Fitting a nanobody to a helical face of FlgN

A surface that mixes acidic side chains with exposed leucines asks two things of a binder: it must cover the nonpolar groups, and it must supply partners for the charges it shields from water. The helical site considered here, on the flagellar protein FlgN from Halanaerobiaceae, posed this problem for a nanobody. Nothing was measured in a laboratory; the structures and every outcome were computed.

Target sequence, possibly one domain of the protein: MTADSKKIWEILKREYQLYQSIYQLVQQKQDIIIAEDLEGLEGLVKKEEKLLVEVQGLEEARLELLDANLDSRLPQLGEADKQKLDDLKKQLLSLTLKLKEQNLLNTQLIEDSLTLVNIKLNLVKNNANTKTYSKKGLVKKSGSTFVNRRA

Starting nanobody: QVQLVESGGGSAQPGGSLRLSCAVSGSIAGVLFVGWFRQAPGKQRELVARIGVFRGKPNYADSVKGRFTISRDNGWNTVYLQSNSLKPEDSAVYYCNVKKSSGLPFEYYDYWGQGTQVTVSS

Predicted complex (target, then binder):
């Protein structure tokens, strides 16, 4: 490998290590969300943010090297060196796709938790309203089938 | 989507100055670089200056070092190019650029403004 190709490879290796660490945090985040551990969630998000900042800094450095080493400056790579870089890029892509899948799950779990909170708040408001109407003998809640679907 | 609107182009005398502005709107999530490129007739579009969002390091083409300064406001709503000691060879259409990650590695979107003309008298 040339000096610039070696720098790119080292950056990609470091990114892979960082993404592995982020993936472990994102998997732990699932359990923390299910347990409704807000303090644990805040701490884990801070750790994740620090690693993402490092990843973005490495990506900026890599793209600066690629822009400075367009076709005229980047040496011709042997087939083995091209394959080595391509394999690492494929590993990175695979890992980040797994990370995106886990993030989508975690986002859904957060949204479901917020939906449950909103349902509980509406039940408190409906009980207050029912108490008011029951005092006057009116027993009209929502007449929709939606009320029957609330658990 | 990112929307970019350039302003501040125009005519200048050699040795003069112009300040280019780029209004940046839309989602800035995933933005890696904000900067300026230029293209003269019959030439390839070339980097003039850009700044990395996370590293904060400005980068300049050799042809403009010491004469041009890239800057931005705190919210990245506006990016500036202060172009001093202008030369006839600086005449070009200047484009604001944002490079944004797609959310997948090695996939990037480049967003471009429509460009602003800078003309320096020969």
């Amino acid at each position: 490998m040339t000096a610039d190709s070696k720098k790119i490879w080292e950056i990609l290796k470091r990114e892979y290590q960082l993404y592995q660490s982020i993936y472990q945090l994102v998997q732990q985040k699932q359990d923390i969300i299910i347990a409704e551990d807000l303090e644990g969630l805040e701490g884990l998000v801070k750790k994740e943010e620090k690693l993402l900042v490092e990843v973005q800094g490495l990506e900026e450095a890599r793209l600066e090297l690629l822009d400075a080493n367009l076709d005229s400056r980047l040496p011709q790579l042997g087939e083995a060196d091209k394959q080595k870089l391509d394999d690492l890029k494929k590993q990175l892509l695979s890992l980040t796709l797994k990370l995106k899948e886990q993030n989508l799950l975690n986002t859904q779990l957060i949204e479901d938790s917020l939906t449950l909170v909103n349902i509980k708040l509406n039940l408190v408001k409906n009980n207050a309203n029912t108490k008011t109407y029951s005092k006057k003998g009116l027993v009209k809640k929502s007449g929709s089938t939606f009320v029957n679907r609330r658990a | 989507q990112v929307q970019l609107v350039e302003s501040g182009g125009g005519s200048a005398q050699p040795g003069g100055s112009l300040r280019l502005s780029c209004a940046v709107s839309g989602s800035i999530a995933g933005v890696l670089f904000v900067g300026w490129f230029r293209q003269a007739p019959g030439k390839q579009r070339e980097l003039v200056a850009r700044i990395g969002v996370f590293r904060g390091k400005p980068n300049y083409a050799d042809s403009v070092k010491g004469r041009f300064t890239i800057s931005r406001d705190n919210g990245w709503n506006t990016v500036y190019l202060q172009s001093n000691s202008l030369k006839p060879e600086d005449s070009a259409v200047y484009y604001c650029n944002v490079k944004k990650s797609s959310g997948l590695p090695f996939e990037y979107y480049d967003y471009w403004g429509q460009g602003t003309q800078v003309t320096v008298s020969s």

The nanobody's CDR1 and CDR2 loops lay around target E60 and E64, while CDR3 reached toward target L12, L92 and L93. Each design was made from the best so far, called the template, and its mutations were kept only if it improved on that template. Below, mutated residues belong to the binder and the residues they touch belong to the target.

The first design was F33D/V53I/F106W. F33 had rested on E60, L63 and E64, binder V53 had a backbone hydrogen bond to E60, and F106 sat among L12, R62, K89 and L92. Against the template, the design likely lost heavily on binding. No reliable pose emerged, though an aspartate beside glutamates and an oversized ring were both plausible causes.

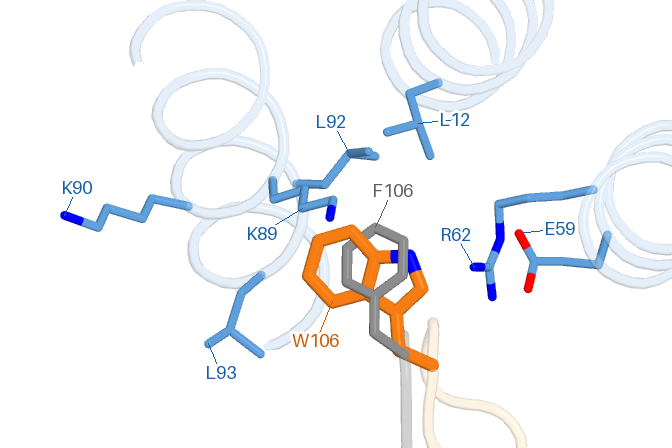
F106W is shown near target L12, R62, K89 and L92, with the old side chain gray, the new one orange and target residues blue. Here and below, any dashes link polar atoms that lie close in one sampled model; the discussion ignores those that don't recur across predictions.

F33A/R55N/Y108K altered F33 along with R55, which lay against E60 and A61, and Y108, which hydrogen-bonded to E59 and R62 and covered L63. Predicted binding was weaker. A33 only grazed L63, N55 kept just its backbone bond to E60, and K108 paired with E59 but approached the positive R62. Lost packing and repulsion probably outweighed the new salt bridge.

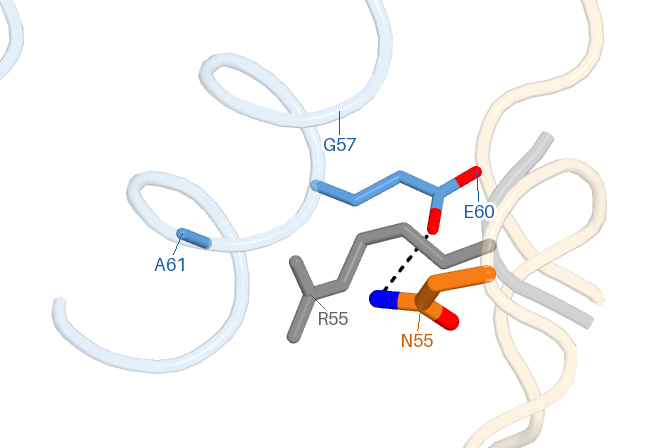
R55N is shown with target G57, E60 and A61.

R55K/K99R/P105R changed R55 beside E60, K99 at the edge of L63, and P105, which lay on L93 and T96. The modeled complex was greatly destabilized. Its geometry was too uncertain to implicate any one mutation.

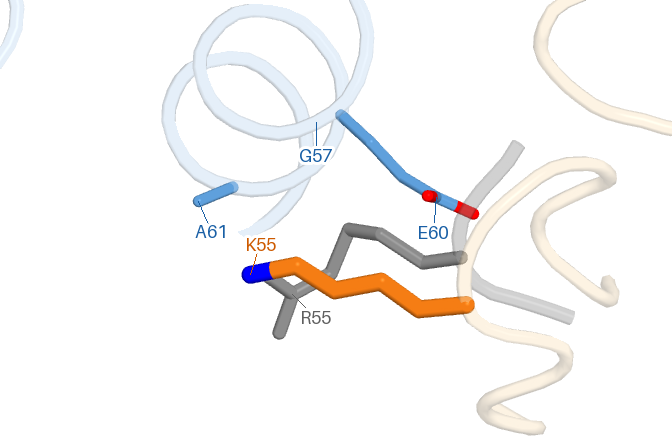
R55K is shown with target G57, E60 and A61.

R55K/P105E/Y108F repeated the lysine, replaced the proline on L93 with an acid, and removed the tyrosine hydroxyl near E59 and R62. It likely bound far less well than the template. No dependable pose was found, although phenylalanine could not have made tyrosine's side-chain hydrogen bonds.

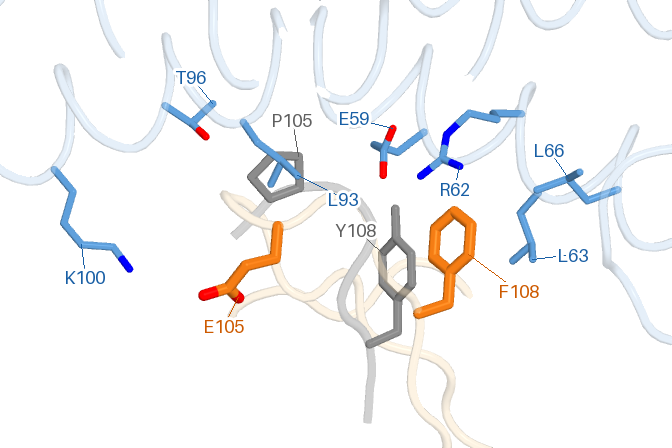
Y108F and P105E are shown with target E59, R62, L63, L93, T96 and K100.

R55N/P105T/Y108K revisited the same positions, whose partners included E60, L93 and E59, respectively. Computed binding was much weaker, and the nanobody could not be placed with confidence. R55N/Y108K had retained a pose alongside F33A, which cast suspicion on P105T without isolating it.

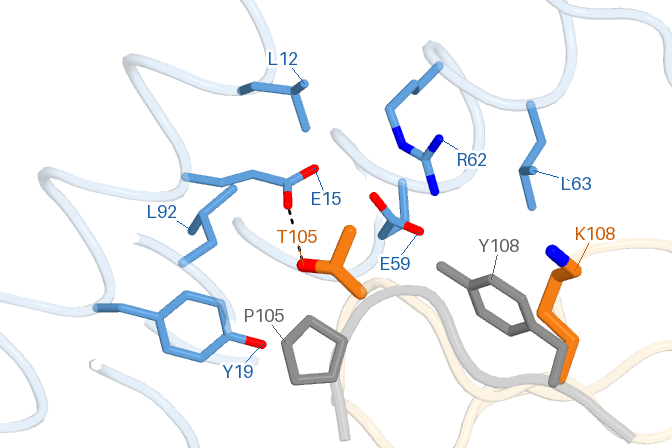
P105T and Y108K are shown with target Y19, E59, R62, L63 and L92.

F54L/F106Y/Y108M changed three aromatics: F54 on target Q56, F106 in its pocket by L12 and L92, and Y108 over L63. When it was modeled, the complex was severely destabilized. There were no trustworthy contacts to explain why.

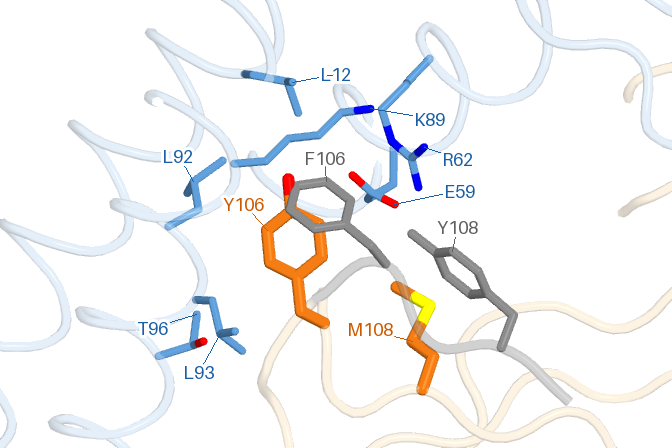
F106Y and Y108M are shown with target L12, E59, R62 and L92.

V53R/R55M/F106Y combined the same pocket substitution with changes at two residues that made backbone bonds to E60. The design likely lost to the template, and its pose was again uncertain. The recurrence of F106Y suggested that the pocket might lack room for a hydroxyl.

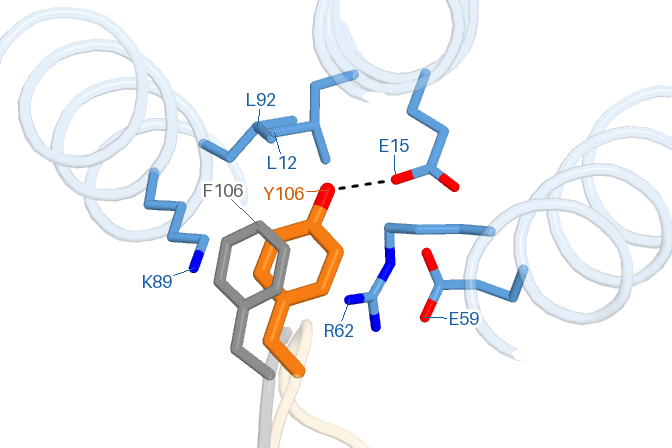
F106Y is shown with target L12, E15, E59, R62, K89 and L92.

In F54V/G56Q/L104G, the old phenylalanine had touched target Q56, the glycine had no steady partner, and the leucine had touched L97. Predicted binding was much stronger, and this design became the template. V54 kept the backbone bond to E60 and fitted against target V53, Q56, G57 and E60, while binder F106 gained L93. Binder Q56 only brushed E60, and G104 had no lasting contact. Compact valine may have seated CDR2 more closely, and glycine may have let CDR3 settle, but their contributions were not separated.

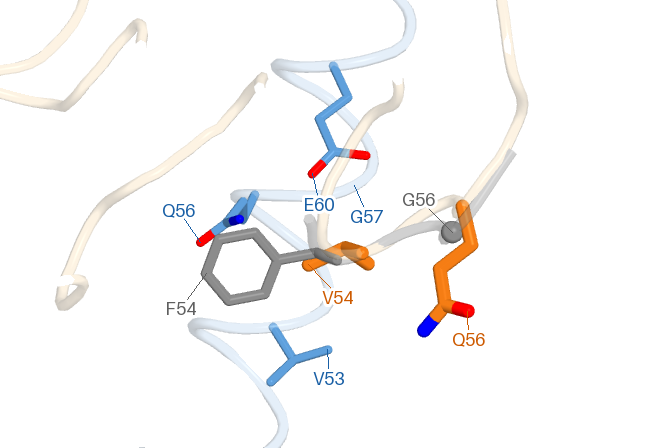
F54V and G56Q are shown with target V53, Q56, G57 and E60.

R50Q/V53W/R55K acted on two salt bridges of the new template, R50 to D67 and R55 to E64, and on binder V53 beside E60. The modeled complex was destabilized. Both bridges disappeared, although the backbone bonds to E60 survived and binder K57 picked up E64. That one new ion pair apparently did not compensate.

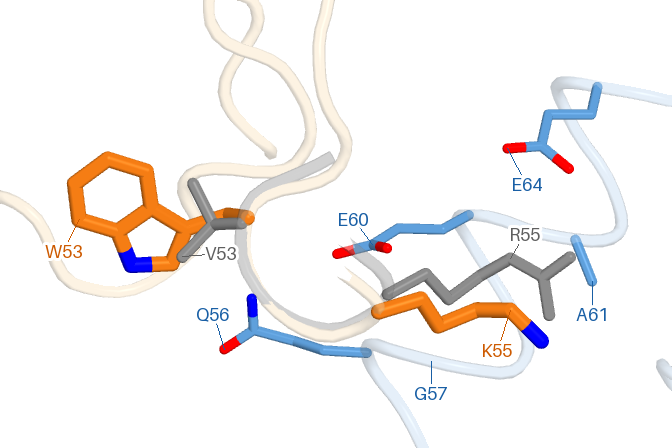
R55K and V53W are shown with target Q56, G57, E60, A61 and E64.

F33Y/K99R/F106A changed F33 and K99, both near L63, and the ring filling the leucine pocket. It likely lost to the template by a wide margin. Y33 hydrogen-bonded to the E60 backbone, but R99 found no steady partner, A106 scarcely reached E59 and R62, and binder Y108 left L63. The emptied pocket was the most plausible cause.

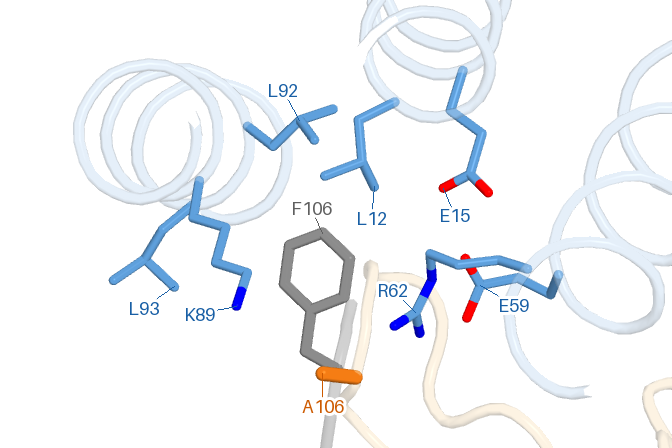
F106A is shown with target L12, R62, K89, L92 and L93.

V31L/V54L/Q56N altered V31, which had a backbone bond to target Q56, V54 on the helix, and the glutamine skimming E60. Expected binding was weaker. L31 kept its bond, but L54 no longer lay against G57 or E60, N56 had no steady contact, and binder R50 lost D67. Leucine may have fitted the helix less well than valine, and new salt bridges to target E64 and K100 did not rescue the design.

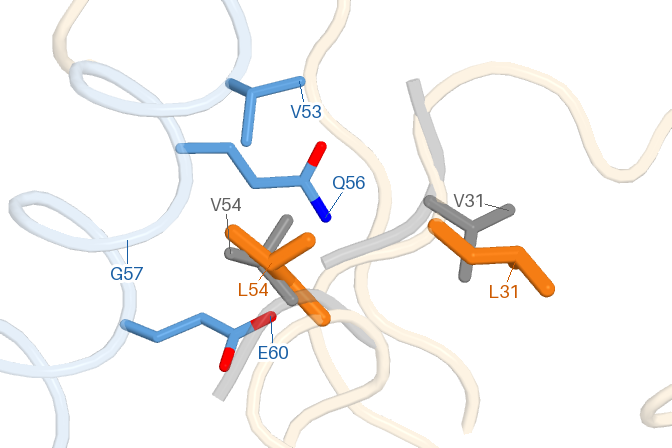
V54L and V31L are shown with target V53, Q56, G57 and E60.

R50F/V54I/Y108P replaced the arginine paired with D67, the valine over G57, and the tyrosine on E59 and L63. In the model, the complex was strongly destabilized. I54 preserved valine's contacts and F50 met E64 and L70, but P108 made only glancing contact. The pose shifted, and binder F106 lost L12 and R62, perhaps because proline distorted CDR3.

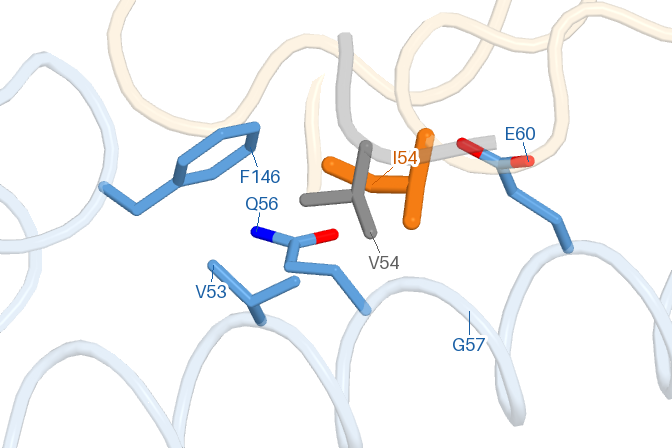
V54I is shown with target V53, Q56, G57, E60 and F146.

R55K/N59D/F106H changed two residues touching E64, together with the pocket phenylalanine. It likely tied on binding, so the template stayed. K55 retained the bridge to E64, while D59 brought a like charge close to it. H106 lay against E59 and R62 and hydrogen-bonded to E15 and E59, suggesting that a small polar ring could trade leucine contacts for bonds at the pocket's rim.

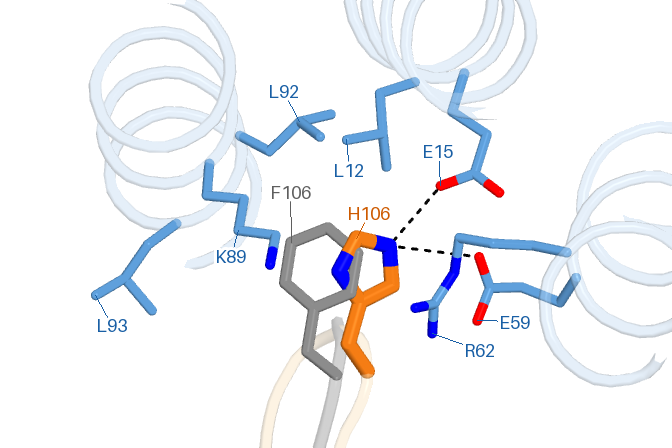
F106H is shown with target L12, E15, E59, R62 and L92.

L32E/G52S/K99R involved lightly engaged residues: L32 near target Q56, E59, E60 and L63, G52 near E60, and K99 near L63. Predicted binding was far weaker. No reliable pose remained, but repulsion between binder E32 and the target's glutamates was a reasonable suspect.

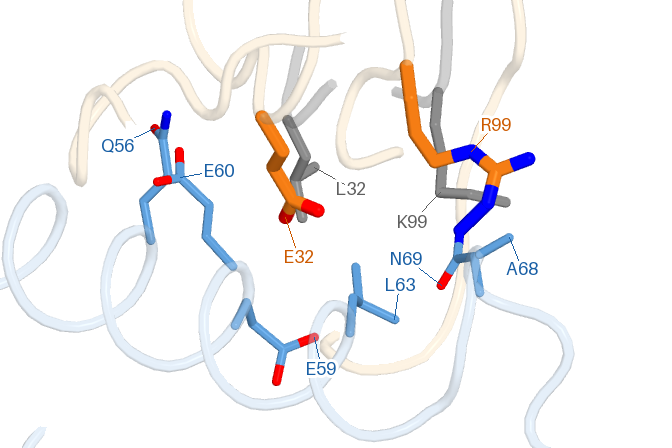
L32E and K99R are shown with target Q56, E59, E60 and L63.

R55F/Q56Y/F106V replaced the arginine bridging to E64, its neighbor near E60, and the pocket ring. The computed complex was greatly destabilized. Its pose was uncertain, so blaming the missing charge or the missing ring remained conjecture.

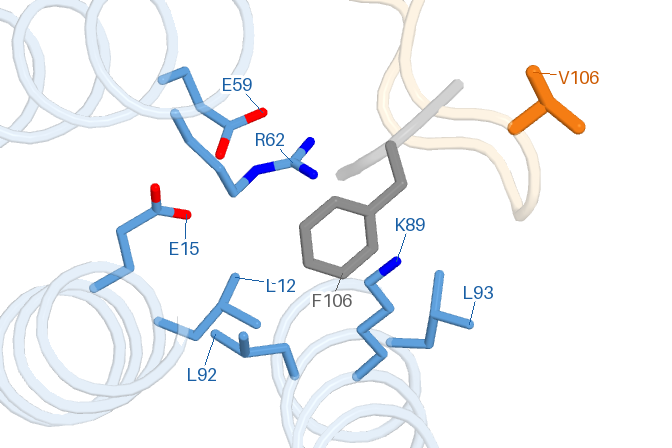
F106V is laid onto the template's pose, with target L12, R62, K89, L92 and L93.

F33E/R50S/G103F changed the ring over E60, L63 and E64, the partner of D67, and a glycine close to K100. It likely fell far short of the template on binding. F103 found L99 and K100, but neither E33 nor S50 held a contact. The added packing probably could not repay the loss of two anchors.

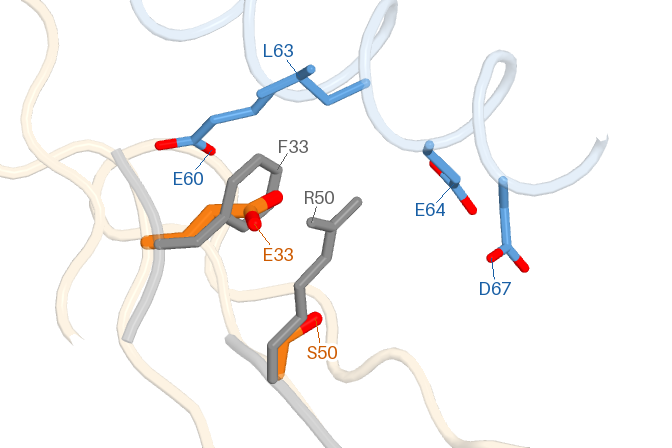
F33E and R50S are shown with target E60, L63, E64 and D67.

V34I/P58T/P105D changed two residues without steady target contacts and the proline on L93 and T96. Predicted binding was stronger, and this design became the template. I34 and T58 stayed off the target, whereas D105 formed a salt bridge with K100. Binder G104 gained a backbone bond to T96, and binder K57 paired with E64. These polar links plausibly explained the gain. Charge alone might not suffice, however, since the design containing P105E had fared badly with a longer acid, different companion mutations and L104 still present.

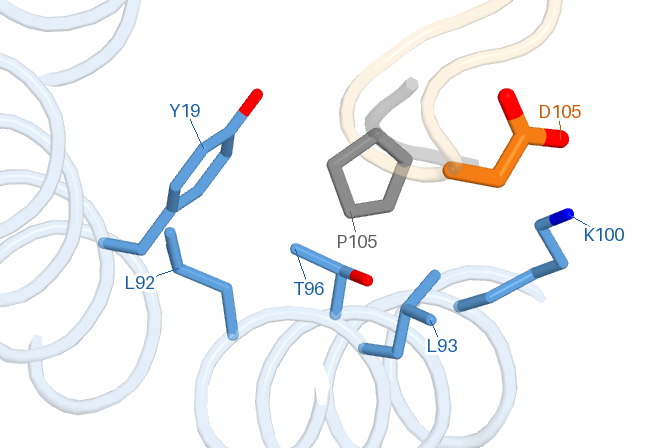
P105D is shown with target Y19, L92, L93, T96 and K100.

F33G/V53M/F106D replaced the rings on L63 and in the leucine pocket, along with the valine bonded to E60. When modeled, the complex was severely destabilized. M53 kept the backbone bond, but G33 and D106 had no steady partners and the pose shifted, probably because both nonpolar anchors were gone.

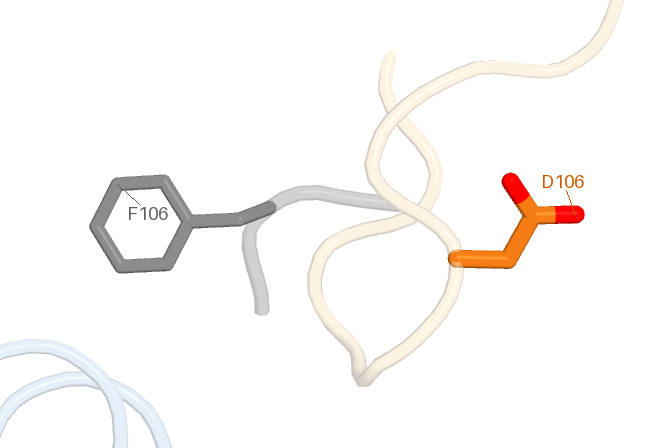
F106D is shown with the template laid onto the new pose and no target residue near enough to draw.

The best design overall carried F54V/G56Q/L104G and V34I/P58T/P105D. It was predicted to bind far better than the starting nanobody, with a confidently modeled interface.

Final sequence: QVQLVESGGGSAQPGGSLRLSCAVSGSIAGVLFIGWFRQAPGKQRELVARIGVVRQKTNYADSVKGRFTISRDNGWNTVYLQSNSLKPEDSAVYYCNVKKSSGGDFEYYDYWGQGTQVTVSS

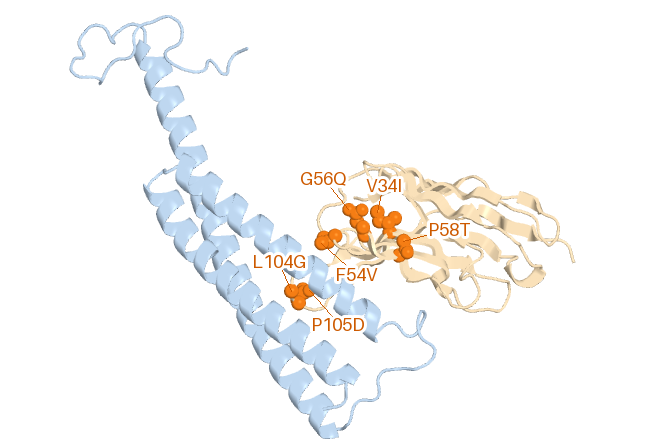
The whole final complex is shown with the target pale blue, the binder pale orange and side chains that differ from the start as orange spheres.

The predictions favored aromatic anchors surrounded by matched charges. Binder F33 covered target L63, F106 filled the pocket by L12, L92 and L93, and Y108 hydrogen-bonded to E59 and R62. In CDR2, they favored a compact valine at 54, backbone bonds from positions 53 to 55 to target E60, and positive residues at 50, 55 and 57 facing D67 and E64. In CDR3, they favored glycine at 104, whose backbone bonded to target Y19 and T96, beside an aspartate at 105 facing K100.

Because mutations always came in groups, these preferences remained inferences. The predictions argued against acids at binder positions 32 and 33, against giving up R50 or Y108, and against larger rings or nonaromatic residues at 106, where histidine was the only replacement found in a design that matched its template.